Side-chain replacements in a nanobody against dihydrolipoamide acyltransferase

The target is dihydrolipoamide acyltransferase from Clostridia, possibly a single domain of it.

Target sequence: MEKAQLLNTTFTFEQVVTEDMTASKGVPGTPDVFGTPMLVMMVENTCFKCMAQAAEEGEVSVGVTVDITHSSPTPVGMKVVCTAKVEKVDKKILTFSFEVKDEAGVIGTGTHVRAYVQKAKIEAKAAAKFNK

Starting nanobody, numbered sequentially along the chain: QVQLQESGGGLEQPGGSLRLSCATSGVDLDESFVGWYRQAPGKQRELVATFTSRSAWAYADFVEGRFTISRDNAKNTVYLQMNGLRPEDTAVYYCHAGEYRERTGLVDRYWGQGTQVTVSS

Predicted starting complex, target first:
Amino acid sequence: MEKAQLLNTTFTFEQVVTEDMTASKGVPGTPDVFGTPMLVMMVENTCFKCMAQAAEEGEVSVGVTVDITHSSPTPVGMKVVCTAKVEKVDKKILTFSFEVKDEAGVIGTGTHVRAYVQKAKIEAKAAAKFNK
Amino acid sequence: QVQLQESGGGLEQPGGSLRLSCATSGVDLDESFVGWYRQAPGKQRELVATFTSRSAWAYADFVEGRFTISRDNAKNTVYLQMNGLRPEDTAVYYCHAGEYRERTGLVDRYWGQGTQVTVSS
Repeated sequence: MEKAQLLNTTFTFEQVVTEDMTASKGVPGTPDVFGTPMLVMMVENTCFKCMAQAAEEGEVSVGVTVDITHSSPTPVGMKVVCTAKVEKVDKKILTFSFEVKDEAGVIGTGTHVRAYVQKAKIEAKAAAKFNK
Repeated sequence: QVQLQESGGGLEQPGGSLRLSCATSGVDLDESFVGWYRQAPGKQRELVATFTSRSAWAYADFVEGRFTISRDNAKNTVYLQMNGLRPEDTAVYYCHAGEYRERTGLVDRYWGQGTQVTVSS
């Protein structure tokens, strides 16, 4: 599958909020509701799986930008659904728009940019920082 | 060993319906990409709809809500319900499975033999 064929496709991922996904699990003292870090992870996972469809040998995708508004709290036990759309394909860089809803309505929106990289090369590039 | 067998193709009139089935073996429907691609004469093979895991799925833009992907894990079968058929939906429809290899990050891809869908003009 060529990467350009992903243009305008939509990708949907749903899950039920568990206690391990709450804000309070990450930052003690915050509310026991679906945490913003877990919302970001949900969006990244959705877009990653979309891009895996057009990955070449040794390729994975990595996040470049995340621009998200988390606008409504969701309780533990409620279903959340992320829908992402590929808005742009520029060689190995994809731009997504996304919307996340719980059972009562929209809880998050924004844009996310990811790039295809060779997994081994990005790991080597990171490790090489110890040599400077 | 992954095996994929499509059925349910045929000839329809515009506005008609077909239901495609893909019988799978050797595929974990909860952890694998399993879905449908199509190839019209003279065109590249393109995504129609796919599951990517138990709780994740994708549709191509041209589907426009007319097709629905579904599955029956007890029967190891994935379906494509095709409603509102148009002449441009004429193509060979392929079942596709993609298995993610955690060690390498690669996706191993498998294809069925295809089933012809023809919508009269």

Every structure and binding outcome here comes from computation, and none from measurement.

Round 1 makes T52L+E102P in the binder. Thr52 in CDR2 rests against the target's Phe11, while Glu102 in CDR3 has no lasting contact. The prediction for this pair is that binding goes sharply up from the start. Leu52 keeps Phe11 and also reaches the target's helical Lys49 and Gln53, while Pro102 finds no regular partner. The longer, nonpolar leucine may fill space between strand and helix, though proline could also help by stiffening CDR3. This variant becomes the current lead.

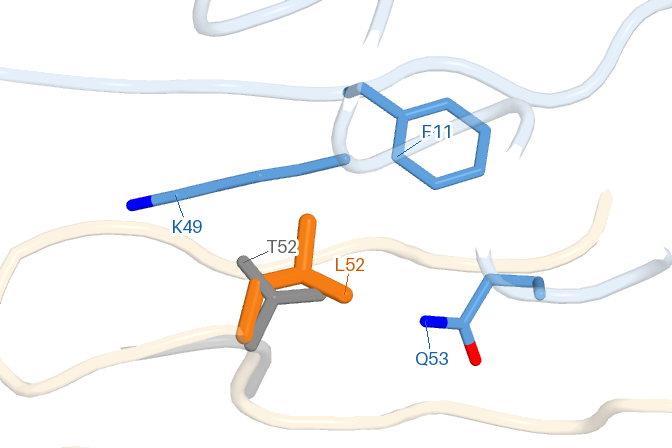
T52L beside target Phe11, Lys49 and Gln53, with the old side chain gray, the new one orange and the target's residues blue. Here and below, any dashes link polar atoms that lie close in one sampled model; only those that persist from model to model count as bonds in the text.

Round 2 tries F33Y+Y59E. Phe33 in CDR1 lies on target Ala52 and Gln53, and Tyr59 in CDR2 shares a backbone hydrogen bond with target Thr10. For this variant, predicted affinity falls relative to the current lead. Tyr33 adds a hydrogen bond to the backbone of target Lys49 and Glu59 keeps the Thr10 bond, but binder Ser55 loses its packing against target Glu14. Either a partly buried hydroxyl or the new charge could be the cost, and neither replacement is kept.

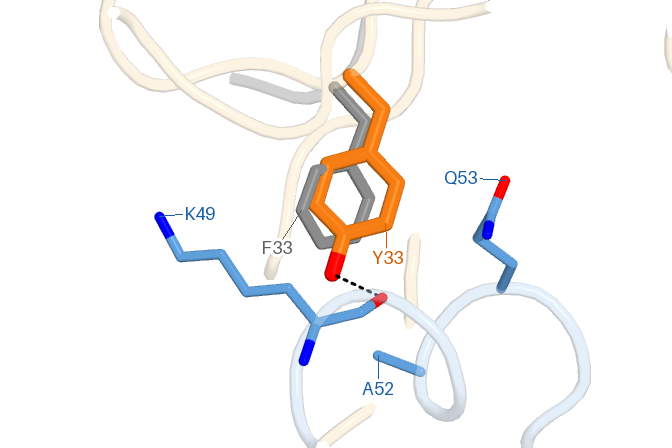
F33Y with target Lys49, Ala52 and Gln53.

Round 3 is G105V, at a CDR3 glycine that only grazes target Glu59 and Val60. Adding it should leave modelled binding about the same. Val105 meets target Gly58, Val60 and Lys119, but the added contact may be offset by the loss of glycine's backbone freedom. Gly105 stays.

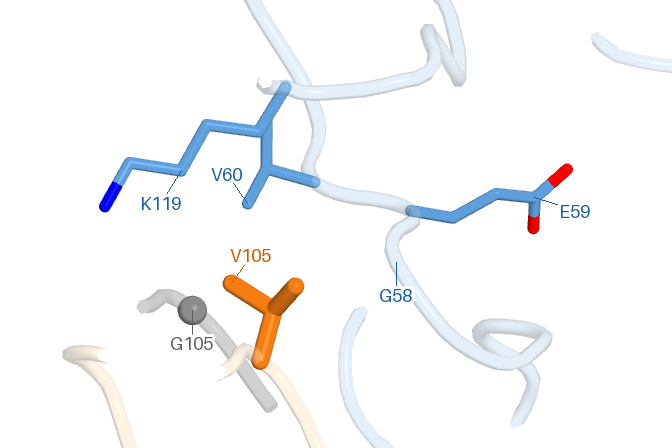
G105V with target Gly58, Glu59, Val60 and Lys119.

Round 4 makes L106S in CDR3, where the leucine leans on Glu57 in a target loop. The variant is expected to bind on par with the current lead. Ser106 has no persistent contact, which suggests that leucine gains little from lying against this charged residue. The lead is unchanged.

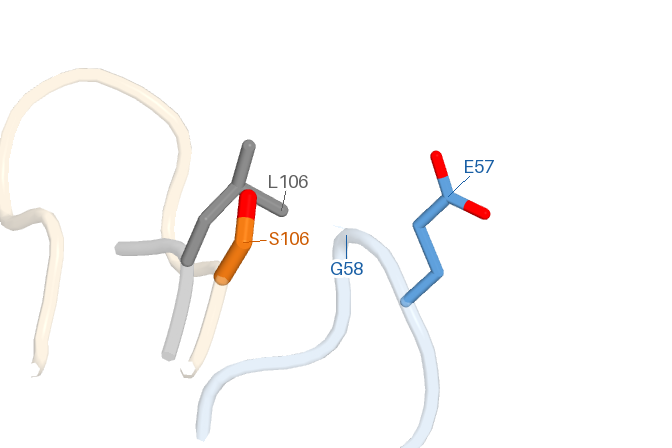
L106S with target Glu57 and Gly58.

Round 5 pairs S53G+Y100F. Ser53 in CDR2 brushes target Lys49, and Tyr100 in CDR3 sits against target Phe48. In the model, this variant looks like a better binder than the current lead. Gly53 makes no regular contact, and Phe100 shifts onto target Ala52. Binder Phe33 and Ala56 pick up target Phe11, and binder Arg101 forms a salt bridge with target Glu57, although binder Leu52 and Ser55 leave target Gln53 and Phe13, respectively. Without its hydroxyl, the ring at 100 plausibly settles better on this nonpolar part of the helix. Both replacements are carried forward.

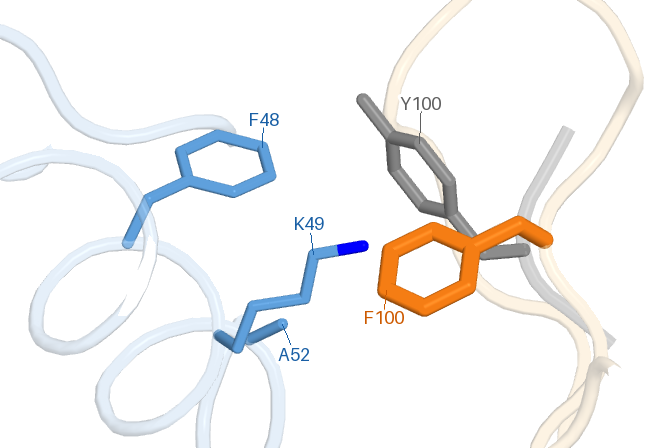
Y100F with target Phe48, Lys49 and Ala52.

Round 6 tests T50F+S55H in CDR2. Thr50 is in marginal contact with target Gln53, and Ser55 lies against target Glu14, their backbones hydrogen bonded. If these replacements are made, the binder is predicted to bind far worse. Phe50 presses on Gln53, and His55 keeps the backbone bond while adding target Phe13, but binder Phe33 loses target Phe11. The large ring at 50 may disturb neighboring packing, though its effect is not isolated. Both are dropped.

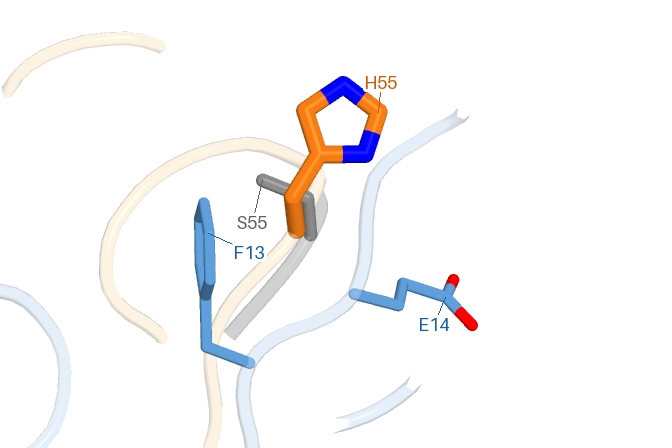
S55H with target Phe13 and Glu14.

Round 7 makes T104D+R109Y in CDR3. Thr104 skims target Val60 and Lys119, while Arg109 hydrogen bonds to the backbone of target Ala52, Gln53 and Ala55. The computed call is that binding goes sharply down. The model cannot place the variant reliably, so there are no new contacts to read. Arginine suits the exposed carbonyls at a helix end, and losing it is a plausible cause, but the aspartate may contribute. The lead stands.

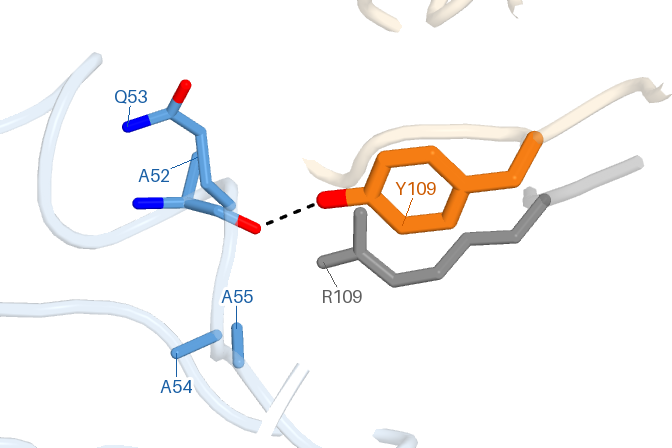
R109Y with target Ala52, Gln53, Ala54 and Ala55.

Round 8 is F100Y, returning the hydroxyl to the ring that rests on target Ala52. Predicted affinity falls steeply relative to the current lead. Tyr100 moves back to target Phe48. Binder Phe33 and Ala56 lose target Phe11, and Phe33 also loses target Gln53, which gains a hydrogen bond from binder Tyr37. This single replacement shows that the hydroxyl matters, probably because accommodating it shifts the wider interface. Phe100 stays.

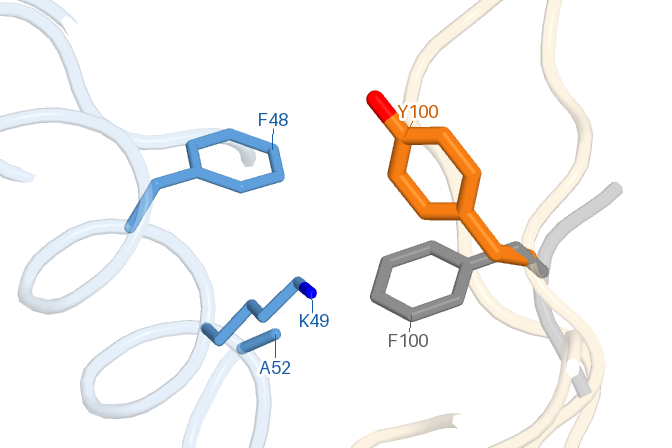
F100Y with target Phe48, Lys49 and Ala52.

Round 9 tries F33Y alone, with Phe33 now touching target Phe11, Ala52 and Gln53. Adding it should make modelled binding much weaker. Tyr33 bonds to the backbone of target Lys49 but leaves Phe11. Binder Phe100 slides from target Ala52 to Phe48, and binder Arg101 and Arg109 lose their links to target Glu57 and Ala55, respectively. The new hydrogen bond apparently does not repay the cost of fitting a polar group here. Phe33 is retained.

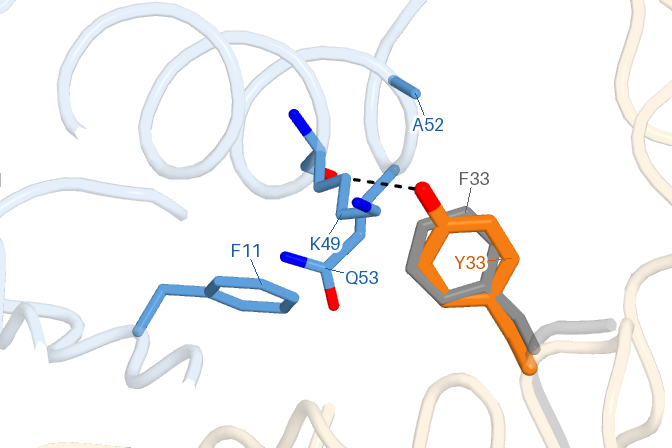
F33Y with target Phe11, Lys49, Ala52 and Gln53.

Round 10 combines A56I+L106F. Ala56 in CDR2 nestles against target Phe11 and Phe13, and Leu106 now touches target Gly58. The variant is expected to show far weaker binding than the current lead. No dependable bound arrangement emerges. A branched isoleucine may not fit where a methyl group meets the aromatic rings, but Phe106 cannot be ruled out. Neither is kept.

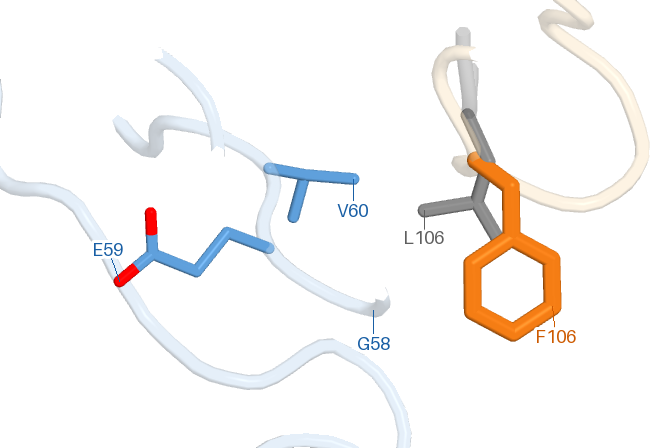
L106F with target Gly58, Glu59 and Val60.

Round 11 makes S55T+A58S in CDR2. Ser55 pairs with the backbone of target Glu14, and Ala58 touches target Phe11. This variant looks, by prediction, like a better binder than the current lead. Thr55 keeps the pairing and reaches target Phe13, while Ser58 keeps Phe11 and hydrogen bonds to the backbone of target Thr10. Binder Phe100 adds target Phe48, though the Arg101 salt bridge and framework contacts with target Met1 disappear. An extra methyl and an extra hydroxyl seem small enough to refine the fit along the strand, and either may account for the gain. Both join the lead.

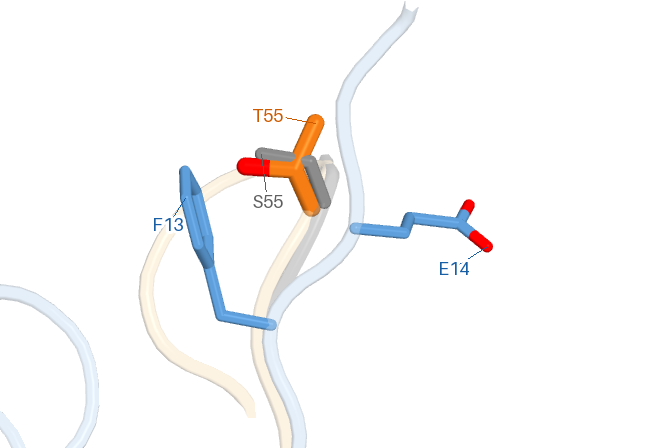
S55T with target Phe13 and Glu14.

Round 12 puts F33Y into this new lead, where Phe33 still contacts target Phe11, Ala52 and Gln53. If it is made, the binder is predicted to bind worse. Tyr33 holds those contacts and bonds to the backbone of target Lys49, but binder Phe100 again loses target Ala52. The rings share that alanine, so a change in one may unsettle the other. The replacement is dropped.

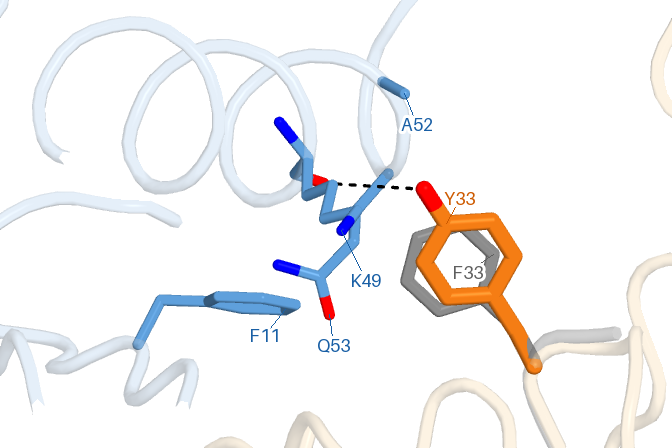
F33Y among target Phe11, Lys49, Ala52 and Gln53.

Round 13 is S58N, at the serine that bonds to target Thr10 and touches Phe11. The predicted call is that binding goes far down. Asn58 contacts target Phe11 and Gln53 but lacks the Thr10 bond, and binder Leu52 comes off Phe11. The amide is probably too large for a space that accepts alanine or serine. Ser58 stays.

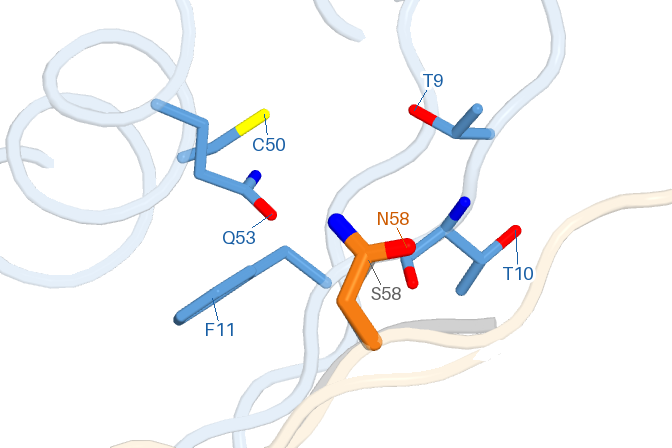
S58N with target Thr9, Thr10, Phe11, Cys50 and Gln53.

Round 14 tests S58Y+L106Y. Ser58 sits at target Thr10 and Phe11, and Leu106 in this lead lies against target Gln53. For this variant, computed affinity falls far below that of the current lead. The model settles on no trustworthy complex. Crowding at 58 would agree with the asparagine result, though this round cannot separate the tyrosines. Both are discarded.

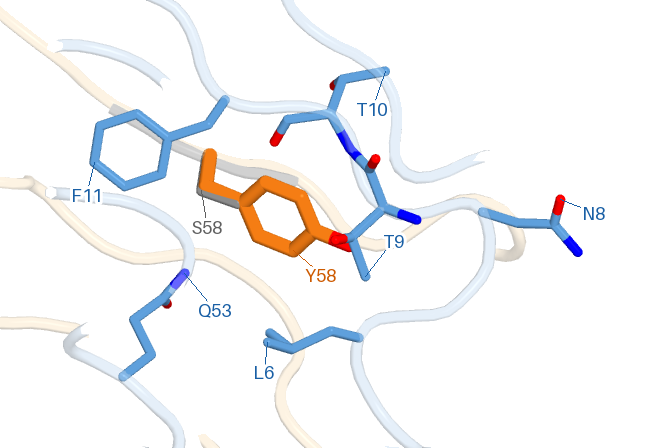
S58Y laid onto the earlier design's pose, with target Leu6, Asn8, Thr9, Thr10, Phe11 and Gln53.

Round 15 makes G98L, at a CDR3 glycine with no sustained target contact. Adding it should make modelled binding tighter. Leu98 rests on target Gln53, binder Phe100 extends to target Ala55, and binder Pro102 meets target Phe48. Framework Leu47 regains target Met1, while binder Tyr59 and Asp61 release target Thr10 and Asn8, respectively. Leucine likely fills a vacancy over the helix and helps seat CDR3. It is carried forward.

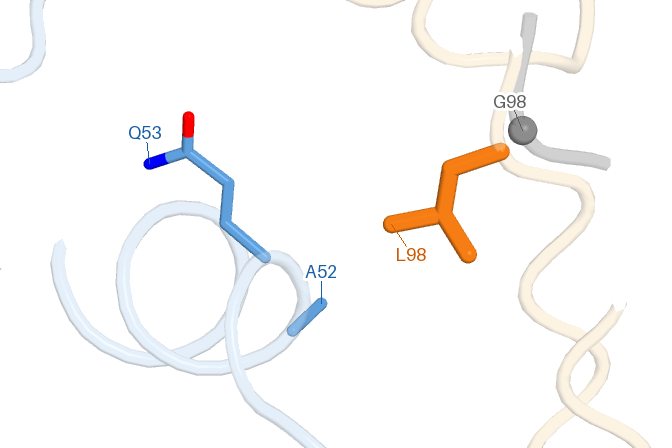
G98L with target Ala52 and Gln53.

Round 16 tries F33Y+T55H. Phe33 lies on target Phe11, Ala52 and Gln53, and Thr55 on target Phe13 and Glu14. The variant is expected to bind about as well as the current lead. Tyr33 again bonds to the backbone of target Lys49, His55 trades Phe13 for an additional hydrogen bond to Glu14, and binder Tyr59 recovers its bond to target Thr10. Histidine may offset a tyrosine penalty, or the Leu98 background may tolerate tyrosine better. The lead is unchanged.

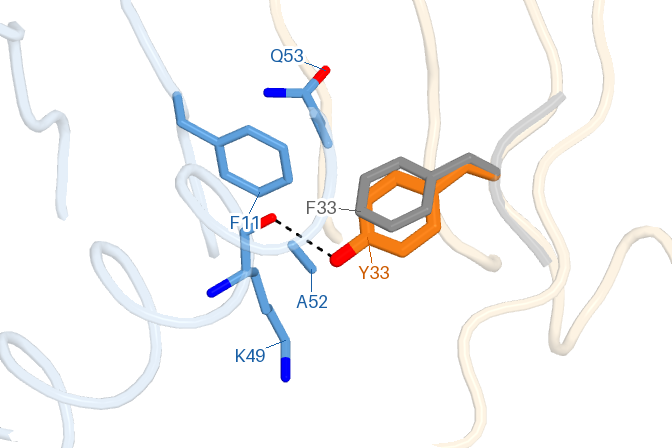
F33Y beside target Phe11, Lys49, Ala52 and Gln53.

Round 17 is S58Y alone, replacing the serine held against target Thr10 and Phe11. In the prediction, it looks like a far worse binder than the current lead. No reliable placement is found, so tyrosine at 58 is enough to upset the modelled complex, most likely because its ring has no room beside the strand. Ser58 is retained.

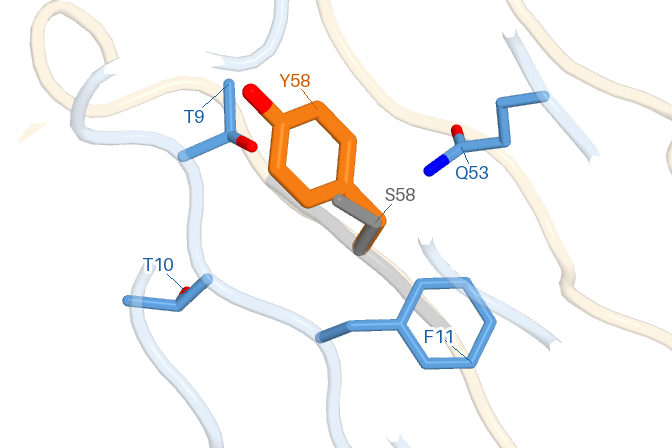
S58Y laid onto the earlier design's pose, with target Thr9, Thr10, Phe11 and Gln53.

The best design overall is the lead from round 15, carrying T52L+S53G+S55T+A58S+G98L+Y100F+E102P. It is predicted to bind far better than the starting nanobody, and its interface is modelled with confidence.

Final sequence: QVQLQESGGGLEQPGGSLRLSCATSGVDLDESFVGWYRQAPGKQRELVATFLGRTAWSYADFVEGRFTISRDNAKNTVYLQMNGLRPEDTAVYYCHALEFRPRTGLVDRYWGQGTQVTVSS

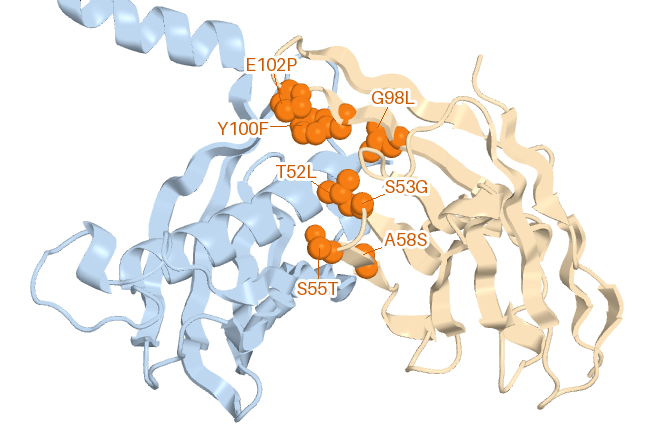
The whole final complex, with the target pale blue, the binder pale orange and the side chains that differ from the start as orange spheres.

The predictions favor a binder that holds both the target strand from Thr10 to Glu14 and the helix around Phe48 to Gln53. Along the strand, binder Thr55 and Trp57 pair backbone to backbone with target Glu14 and Thr12. Compact side chains suit the face presenting target Phe11 and Phe13: threonine at binder position 55, alanine at 56 and serine at 58. Over the helix, the favored binder residues are nonpolar, namely Phe33, Leu52, Leu98, Phe100 and Pro102, with single replacements supporting the choices at 33, 98 and 100. Binder Arg109 supplies hydrogen bonds to the backbone where the helix ends.

The clearest things to avoid in the binder are asparagine or tyrosine at 58 and a ring hydroxyl at 100 or 33, even where it adds a hydrogen bond. Bulk at 50 or 56 and loss of Arg109 are also suspect, though each was tried only in a pair. Adding contact with Val105 or removing it with Ser106 changes little, so the predictions favor close fit at the strand and helix over more contact with the neighboring target loop.